Client: What surface of the target does this binder cover?

Consultant: It lies against a helix and the neighboring loop and strand, where leucines sit among charged side chains. The target is a restriction endonuclease type IV Mrr domain-containing protein from a Candidatus Aenigmatarchaeota archaeon. Every complex here is a model, and every binding outcome is predicted rather than measured.

Client: The target sequence is: MNLSKQFELLVGELYKRKGYRVELNKILRGKSGARHEFDGYCTKGKKVLAFEAKYSYLPISLDDFSRFLMAVDDCKIEEAHMVTNSYFSENILSLALRYRIKLIDGNILRKELIKYNLDSFIAKNDSPFSYFAKIFLDSLDRSKTLSKILIPSNQILHLKLDSIDLTKKLEI

The starting minibinder, with 84 residues and four helices, is: MRFAYSFVYLLVFYYLNGEPEEFWDIFYEMVKNEELIKEVIETLKKFIDFFKNSDNPDDKEILKILEKFLEVFEEILEKKEKKQ

Computed backbone of the complex, before any changes:
């Protein structure tokens, strides 16, 4: 099984642990009549999402993003995620905000995998990450007290409540 | 700078899509680092420049959120600098 297929399975398992029912390599017919294959088609109650999982040594190309966006639009997918071990360009980040596509880069994916106890795959699949991942990891290292403290989920929620109060103050 | 783009993207995305746990998790980490706060502010200005002349109605909502975040991060930076 190649690395791209292993990565798709890993991302599929992540969404299963998030509580979704996951169908891999799902083919849907779009409003255009064209058929589109999604790496994952996920359902949880009334929520429907599709994901594309890209394992790459290079930053995600605009062509890859554009094909996913077109498939999402043609199939009327309500929630769409693009997941990679790599990273996204500034142009892709701006377009994803406009079109409400969730972009999960390698840094966020590693945090998600740790949260759901899938982090054994991280050790064997080091990202070909460039400078963005280094800057983000360096930032996390500077606040290492939090990352070294084994903070339970309820303590993390407590820190968020303190931040919520501050933000509500500032947003009013 | 490229990291700050991903950060600003995530803040706006989680805010727009009602994912408060993810939003606060990232927001809290970023406001602990004054150097990163400065980078976030510069990145917010660049995102604002991208969206401010758009005719797309959805871009107006994004622009409004970006401007709110700029105000919040500038206030946080100012408060941290006064404590030094």
């Amino acid at each position: 099984m190649n690395l791209s297929k292993q990565f798709e399975l890993l991302v599929g398992e992540l969404y299963k642990r998030k509580g979704y029912r996951v169908e891999l390599n799902k083919i849907l017919r779009g409003k255009s009549g064209a058929r589109h294959e999604f790496d994952g088609y996920c359902t949880k109650g009334k929520k429907v999402l599709a994901f594309e999982a890209k394992y790459s040594y290079l930053p995600i190309s605009l062509d890859d993003f554009s094909r996913f966006l077109m498939a999402v639009d043609d199939c009327k997918i309500e929630e769409a995620h693009m997941v990679t071990n790599s990273y996204f360009s500034e142009n892709i980040l701006s377009l994803a905000l406009r079109y409400r596509i969730k972009l999960i880069d390698g840094n966020i994916l590693r945090k998600e995998l740790i949260k759901y106890n899938l982090d054994s795959f991280i050790a064997k699949n080091d990202s070909p990450f460039s400078y963005f991942a280094k800057i983000f990891l360096d930032s996390l290292d500077r606040s290492k007290t939090l990352s070294k403290i084994l903070i339970p989920s309820n303590q993390i929620l407590h820190l968020k409540l303190d931040s919520i109060d501050l933000t509500k103050k500032l947003e009013i | 700078m490229r990291f700050a783009y991903s950060f600003v993207y995530l803040l706006v995305f989680y805010y727009l899509n009602g994912e408060p746990e993810e939003f606060w998790d990232i927001f809290y980490e970023m406001v602990k680092n004054e150097e990163l706060i400065k980078e976030v502010i510069e990145t917010l200005k660049k995102f604002i420049d991208f969206f401010k002349n758009s005719d797309n109605p959805d871009d107006k909502e994004i622009l409004k959120i970006l401007e709110k975040f700029l105000e919040v991060f500038e206030e946080i930076l100012e408060k941290k600098e006064k404590k030094q």

How does the first round, Y14F+D25T+Y28Q, fare?

Consultant: It is predicted to bind more weakly than the reference, meaning the best design so far, here the start. Binder Tyr14 rests against target Lys102 and binder Tyr28 against target Leu159, while Asp25 has no steady partner. The variant cannot be placed reliably. Losing a ring beside a leucine may hurt, but the three effects cannot be separated.

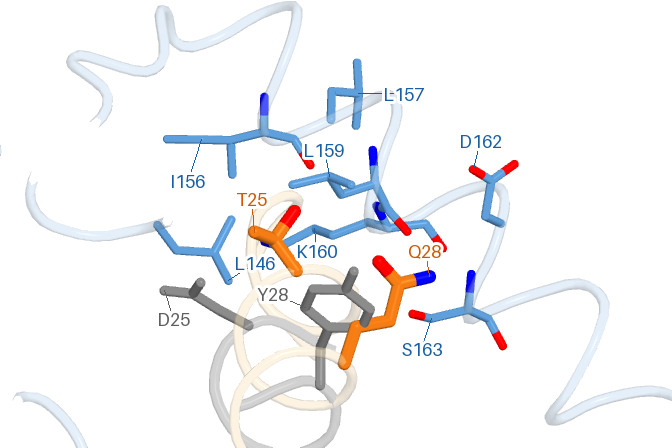
Y28Q and D25T are overlaid on the earlier pose, with old side chains gray, new ones orange and target residues, including Ile156 and Leu159, blue. In every panel, a dashed line is a polar contact in that particular model; some don't hold up in repeat predictions, and the text doesn't count them.

Client: What about Y9W+E22I+D25P?

Consultant: That is a predicted loss. In the binder's first helix, Tyr9 nestles among target Leu93, Ala96, Leu97 and Leu103 and hydrogen-bonds to the backbone of Ile101 and Leu103. Tryptophan is bulkier and lacks the hydroxyl. Binder Glu22 and Asp25 make no lasting contact, though proline could disturb their helix. Either problem might explain the variant's uncertain placement.

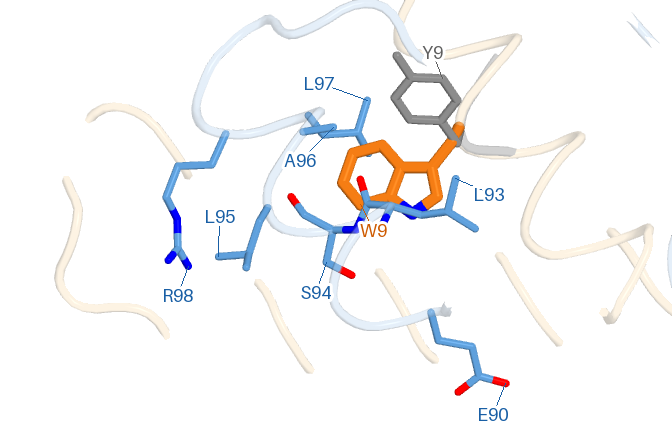
Y9W is overlaid on the earlier pose beside target Leu93, Ala96 and Leu97.

Client: And R2M+W24M+F50S?

Consultant: It is a poorer predicted binder, with no dependable pose. Binder Arg2 and Trp24 only graze target Tyr87 and Thr167, whereas Phe50, in the binder's third helix, presses on target Ser94. Shrinking that ring to serine plausibly costs packing, though it is not tested alone.

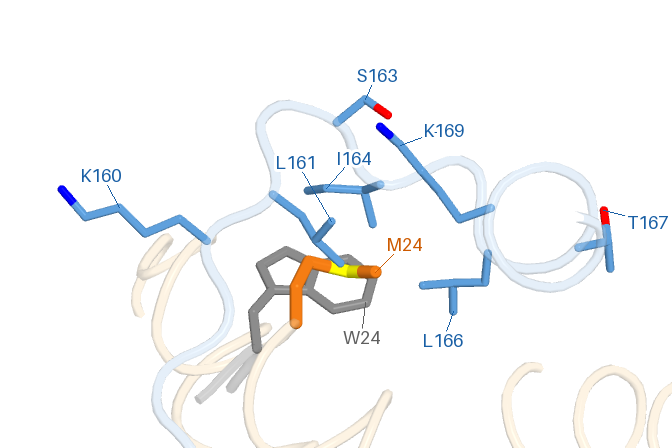
W24M is shown near target Leu166 and Thr167.

Client: What comes of E19D+E22D+E29K?

Consultant: It is inferior by the score. Binder Glu19, in a loop, brushes target Lys102, and binder Glu22 and Glu29 have no steady partners. The variant's position is unresolved, and such sparse contacts do not explain why.

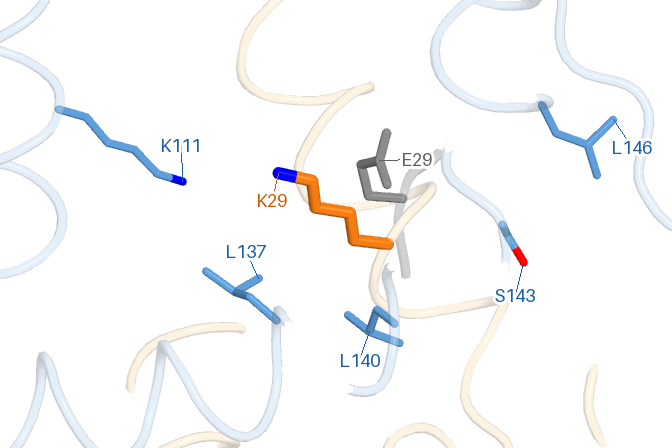
E29K appears with target Lys111 and Leu146.

Client: How does D59E do on its own?

Consultant: It is predicted to bind more weakly. Asp59, in the binder's fourth helix, forms a salt bridge with target Arg98. Glutamate keeps the charge but adds a carbon, and the complex becomes uncertain, which suggests that reach matters here as well as charge.

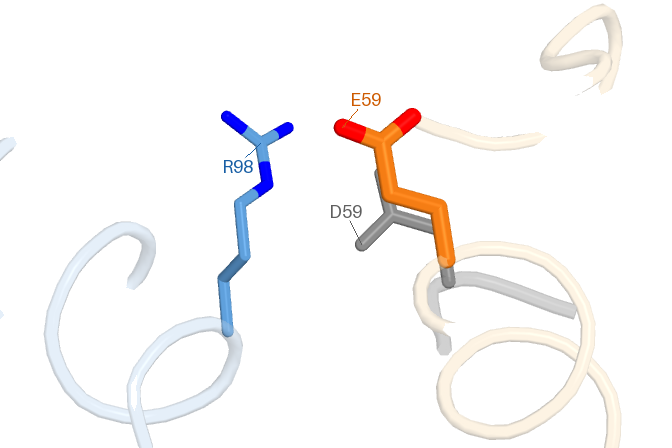
D59E is overlaid on the earlier pose next to target Arg98.

Client: What happens with F13Y+E29D+K32S?

Consultant: This round brings a predicted gain. Binder Phe13 lies against target Arg100 and Lys102, and tyrosine keeps the Lys102 contact. Two previously unengaged positions in the binder's second helix join in: Asp29 forms a salt bridge with target Lys111, and Ser32 meets target Thr145. The broader interface may be the reason, and all three replacements enter the reference.

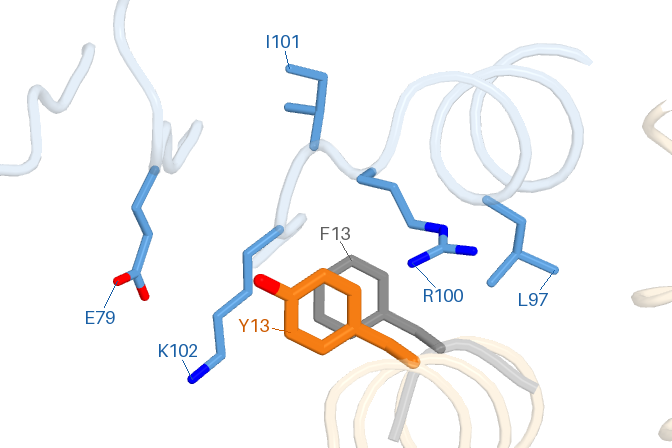
F13Y is shown with target Arg100, Ile101 and Lys102.

Client: How does Y5F+F51L+E75R compare with that?

Consultant: It is predicted to bind far more weakly, and no reliable pose emerges. Binder Tyr5 touches target Glu90 and Leu93 and gives Glu90 a hydrogen bond that phenylalanine cannot. Binder Phe51 covers target Ser94 and Leu97, and leucine offers less surface. Binder Glu75 lies on target Ile164 and pairs with Lys169, which arginine could repel. Any of these might contribute.

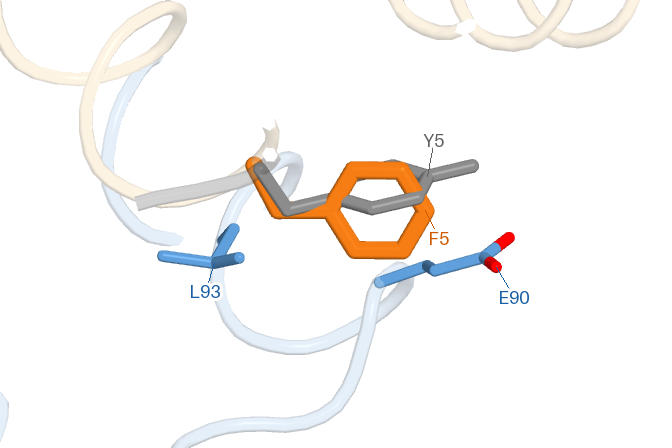
Y5F is overlaid on the earlier pose beside target Glu90 and Leu93.

Client: What does K80R do?

Consultant: It makes a poorer predicted binder. Lys80, in the binder's fourth helix, has no persistent target contact, and arginine preserves its charge, yet the placement becomes doubtful. The contacts offer no explanation.

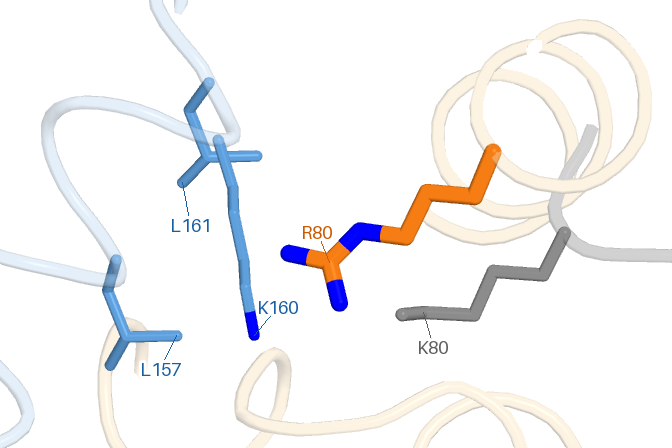
K80R appears with target Leu157, Lys160 and Leu161.

Client: And S32M+F50Y+V72R?

Consultant: The predicted loss is large. In the reference, binder Ser32, Phe50 and Val72 sit against target Thr145, Ser94 and Lys169, respectively. Each replacement adds bulk, and arginine brings positive charge toward a lysine. Crowding or repulsion is plausible, but there is no trustworthy pose to confirm either.

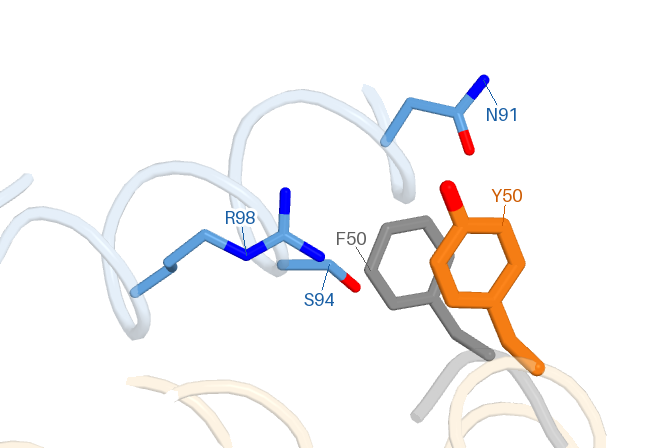
F50Y is overlaid on the earlier pose near target Asn91, Ser94 and Arg98.

Client: What is the outcome of Y5N+N17Y+V72L?

Consultant: It is predicted to bind more tightly and becomes the reference. Binder Asn5 keeps the hydrogen bond to target Glu90 without tyrosine's packing. Where binder Asn17 only skims target Arg100, Tyr17 lies against it and hydrogen-bonds to the backbone of target Leu97. Binder Tyr13 also picks up target Ile101.

In exchange, binder Leu72 lacks valine's contact with target Lys169, and binder Leu16 and Phe47 let go of target Arg100 and Leu97, respectively. Tyr17's longer reach is an appealing explanation, but it is not isolated.

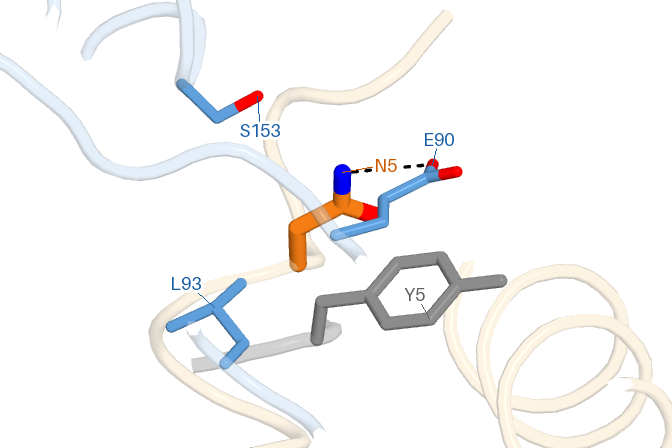
Y5N is shown with target Glu90 and Leu93.

Client: How about F51V?

Consultant: It is a far poorer predicted binder. Phe51, in the binder's third helix, spans target Ser94 and Leu97, and with valine the binder has no convincing placement. A short, branched side chain probably cannot fill the ring's space, and it is also less suited to a helix.

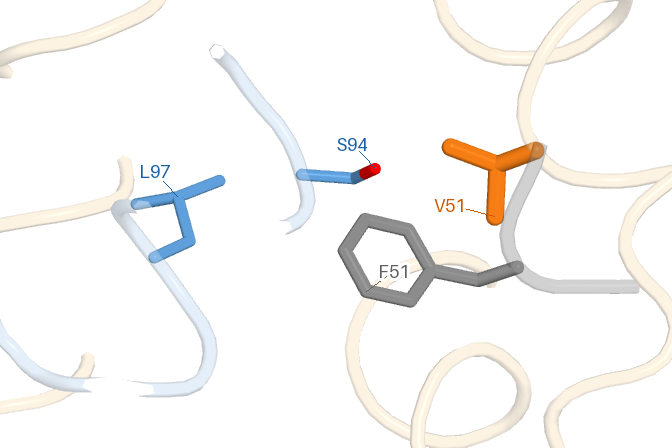
F51V appears beside target Ser94 and Leu97.

Client: What about D58R?

Consultant: It is superior by the score and is carried forward. Binder Asp58 has no steady partner, whereas Arg58 lies against target Arg98. Both are positive, so the benefit may come from packing of the long side chains, perhaps helped by the binder's neighboring Asp59. Elsewhere, binder Phe3 gains target Leu146, and binder Leu36 gains target Ile149.

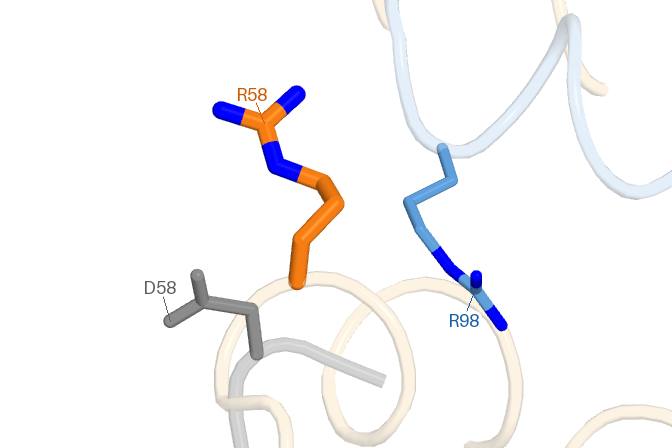
D58R is shown by target Arg98, with the old binder overlaid on the new pose.

Client: And N56D?

Consultant: That variant is predicted to bind more weakly. Asn56, in a binder loop, just brushes target Arg98, and aspartate makes no lasting contact despite its complementary charge. The binder shifts, parting its Phe23 from target Leu170 and Ile172 and its Phe47 from target Ser94. Those distant losses may be the real cost.

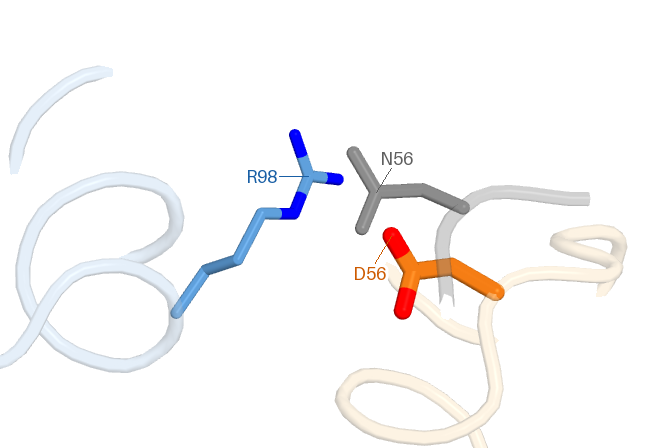
N56D appears with target Arg98.

Client: How does Y9M+D29Y+E75W turn out?

Consultant: It is far inferior by the score, with no credible pose. Methionine cannot reproduce binder Tyr9's hydrogen bonds to the target backbone. Replacing binder Asp29 and Glu75 with aromatics also removes the charges that pair with target Lys111 and Lys169. Hydrophobic bulk seems a poor substitute for this set of polar contacts.

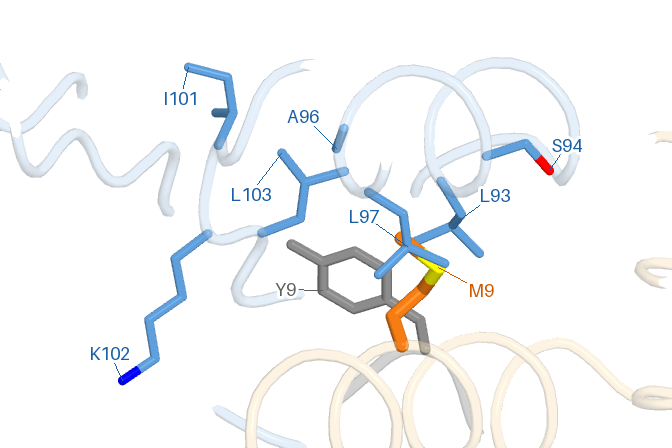
Y9M is overlaid on the earlier pose among target Leu93, Leu97, Ile101 and Leu103.

Client: What follows from F23I+Y28M+K79H?

Consultant: A large predicted loss. Binder Phe23 covers target Leu170 and Ile172, binder Tyr28 covers target Ile156 and Leu159, and binder Lys79 hydrogen-bonds to target Ser163 while touching Ile164. None of the new side chains holds a contact. The pose moves, and although binder Tyr13 gains target Leu97, binder Phe7 loses target Ile108 and Leu150. The rings and the long lysine may together brace this side of the interface.

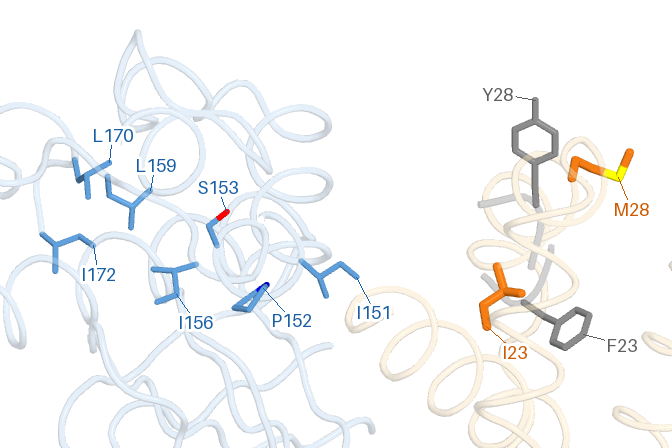
Y28M and F23I are shown with target Ile156, Leu159, Leu170 and Ile172.

Client: What about V12A+D29E+K46R?

Consultant: It is a better predicted binder and becomes the reference. Binder Ala12 still touches target Leu97, and binder Glu29 maintains the salt bridge to target Lys111. Binder Arg46 keeps lysine's bridge to target Glu90 and adds packing there. Binder Phe47 and Ile62 gain target Glu90 and Arg98, while binder Phe7, Leu10 and Leu36 lose target Leu150, Lys102 and Ile149, respectively. A closer fit along the target helix may outweigh those losses.

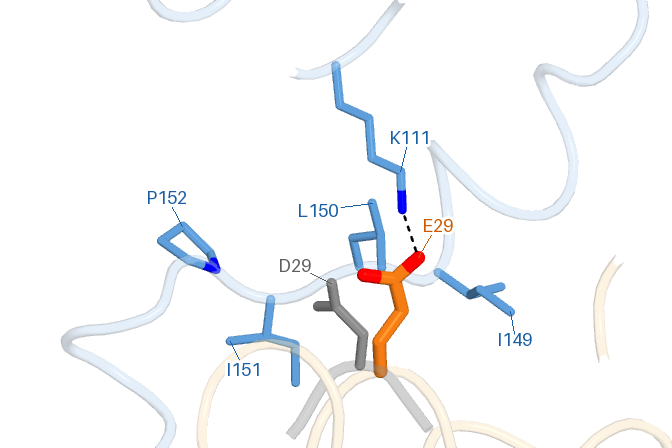
D29E appears near target Lys111 and Ile149.

Client: How does N5L fare?

Consultant: It is predicted to bind much more weakly. Binder Asn5 touches and hydrogen-bonds to target Glu90. Leucine is similar in size but nonpolar, and the pose becomes uncertain. The acid apparently favors a hydrogen-bond donor, which fits tyrosine and asparagine both serving here and phenylalanine appearing in a losing round.

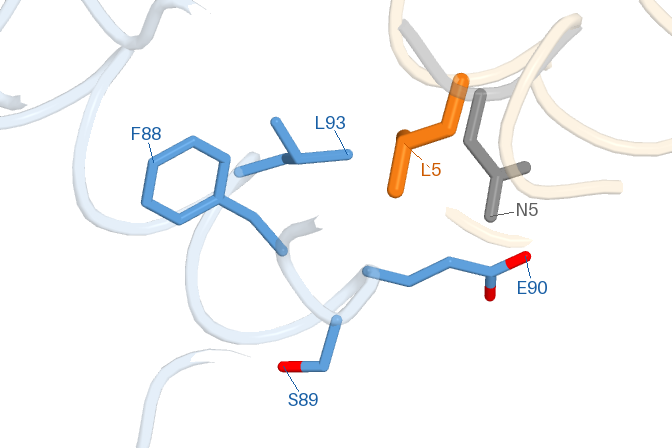
N5L is overlaid on the earlier pose beside target Glu90 and Leu93.

Client: And P20E+L44S+K83L?

Consultant: It is inferior by the score. Binder Pro20 and Leu44 have no steady target partners, Lys83 only grazes target Asp162, and none of their replacements engages. Still, the binder moves: its Tyr13 gains target Leu97, but its Trp24 and Phe50 leave target Ile172 and Asn91, and its Lys68 loses a salt bridge to target Glu171. The effect may be indirect, through the binder's own fold.

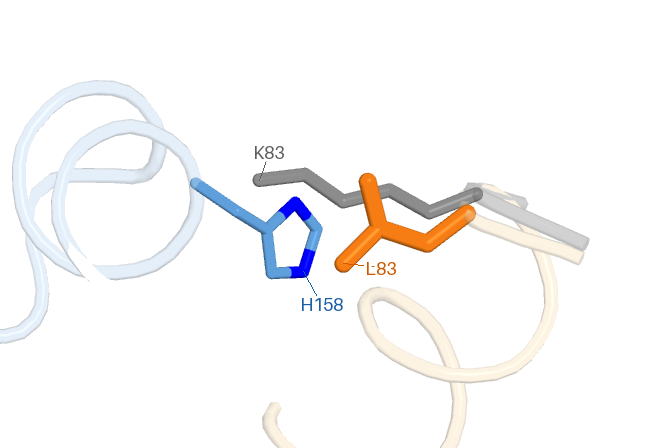
K83L is shown with target His158, with the old binder overlaid on the new pose.

Client: Which design is best overall?

Consultant: The reference that emerges from V12A+D29E+K46R, which is predicted to bind far more tightly than the start and has a confidently modelled interface. It carries Y5N+V12A+F13Y+N17Y+K32S+K46R+D58R+V72L, with position 29 back at glutamate.

Its sequence is: MRFANSFVYLLAYYYLYGEPEEFWDIFYEMVSNEELIKEVIETLKRFIDFFKNSDNPRDKEILKILEKFLELFEEILEKKEKKQ

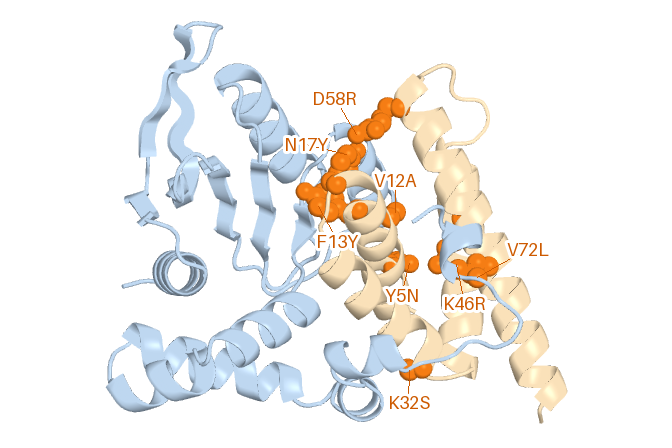
The whole final complex shows the target in pale blue and the binder in pale orange, with side chains that differ from the start as orange spheres.

Client: So what does this target want from a binder?

Consultant: The predictions favor aromatic packing along the target helix around Leu93, Ser94 and Leu97, supplied by binder Tyr9, Phe47, Phe50 and Phe51, with Tyr9 and Tyr17 also hydrogen-bonding to the target backbone. Around that patch, they favor a donor at binder position 5 and arginine at 46 for target Glu90, and binder Arg58 and the short Asp59 for target Arg98. Single replacements support the choices at 5, 51, 58 and 59; the others rest on grouped replacements or modelled contacts.

Farther out, the models favor rings at binder positions 23, 24 and 28 against the target's leucines and isoleucines, acids at 29 and 75 for target Lys111 and Lys169, and lysine at 79 for target Ser163. They argue against shrinking Phe51, making position 5 nonpolar or trading away the salt bridges. Even mild changes with little target contact deserve caution, since N56D and K80R each bring a predicted loss.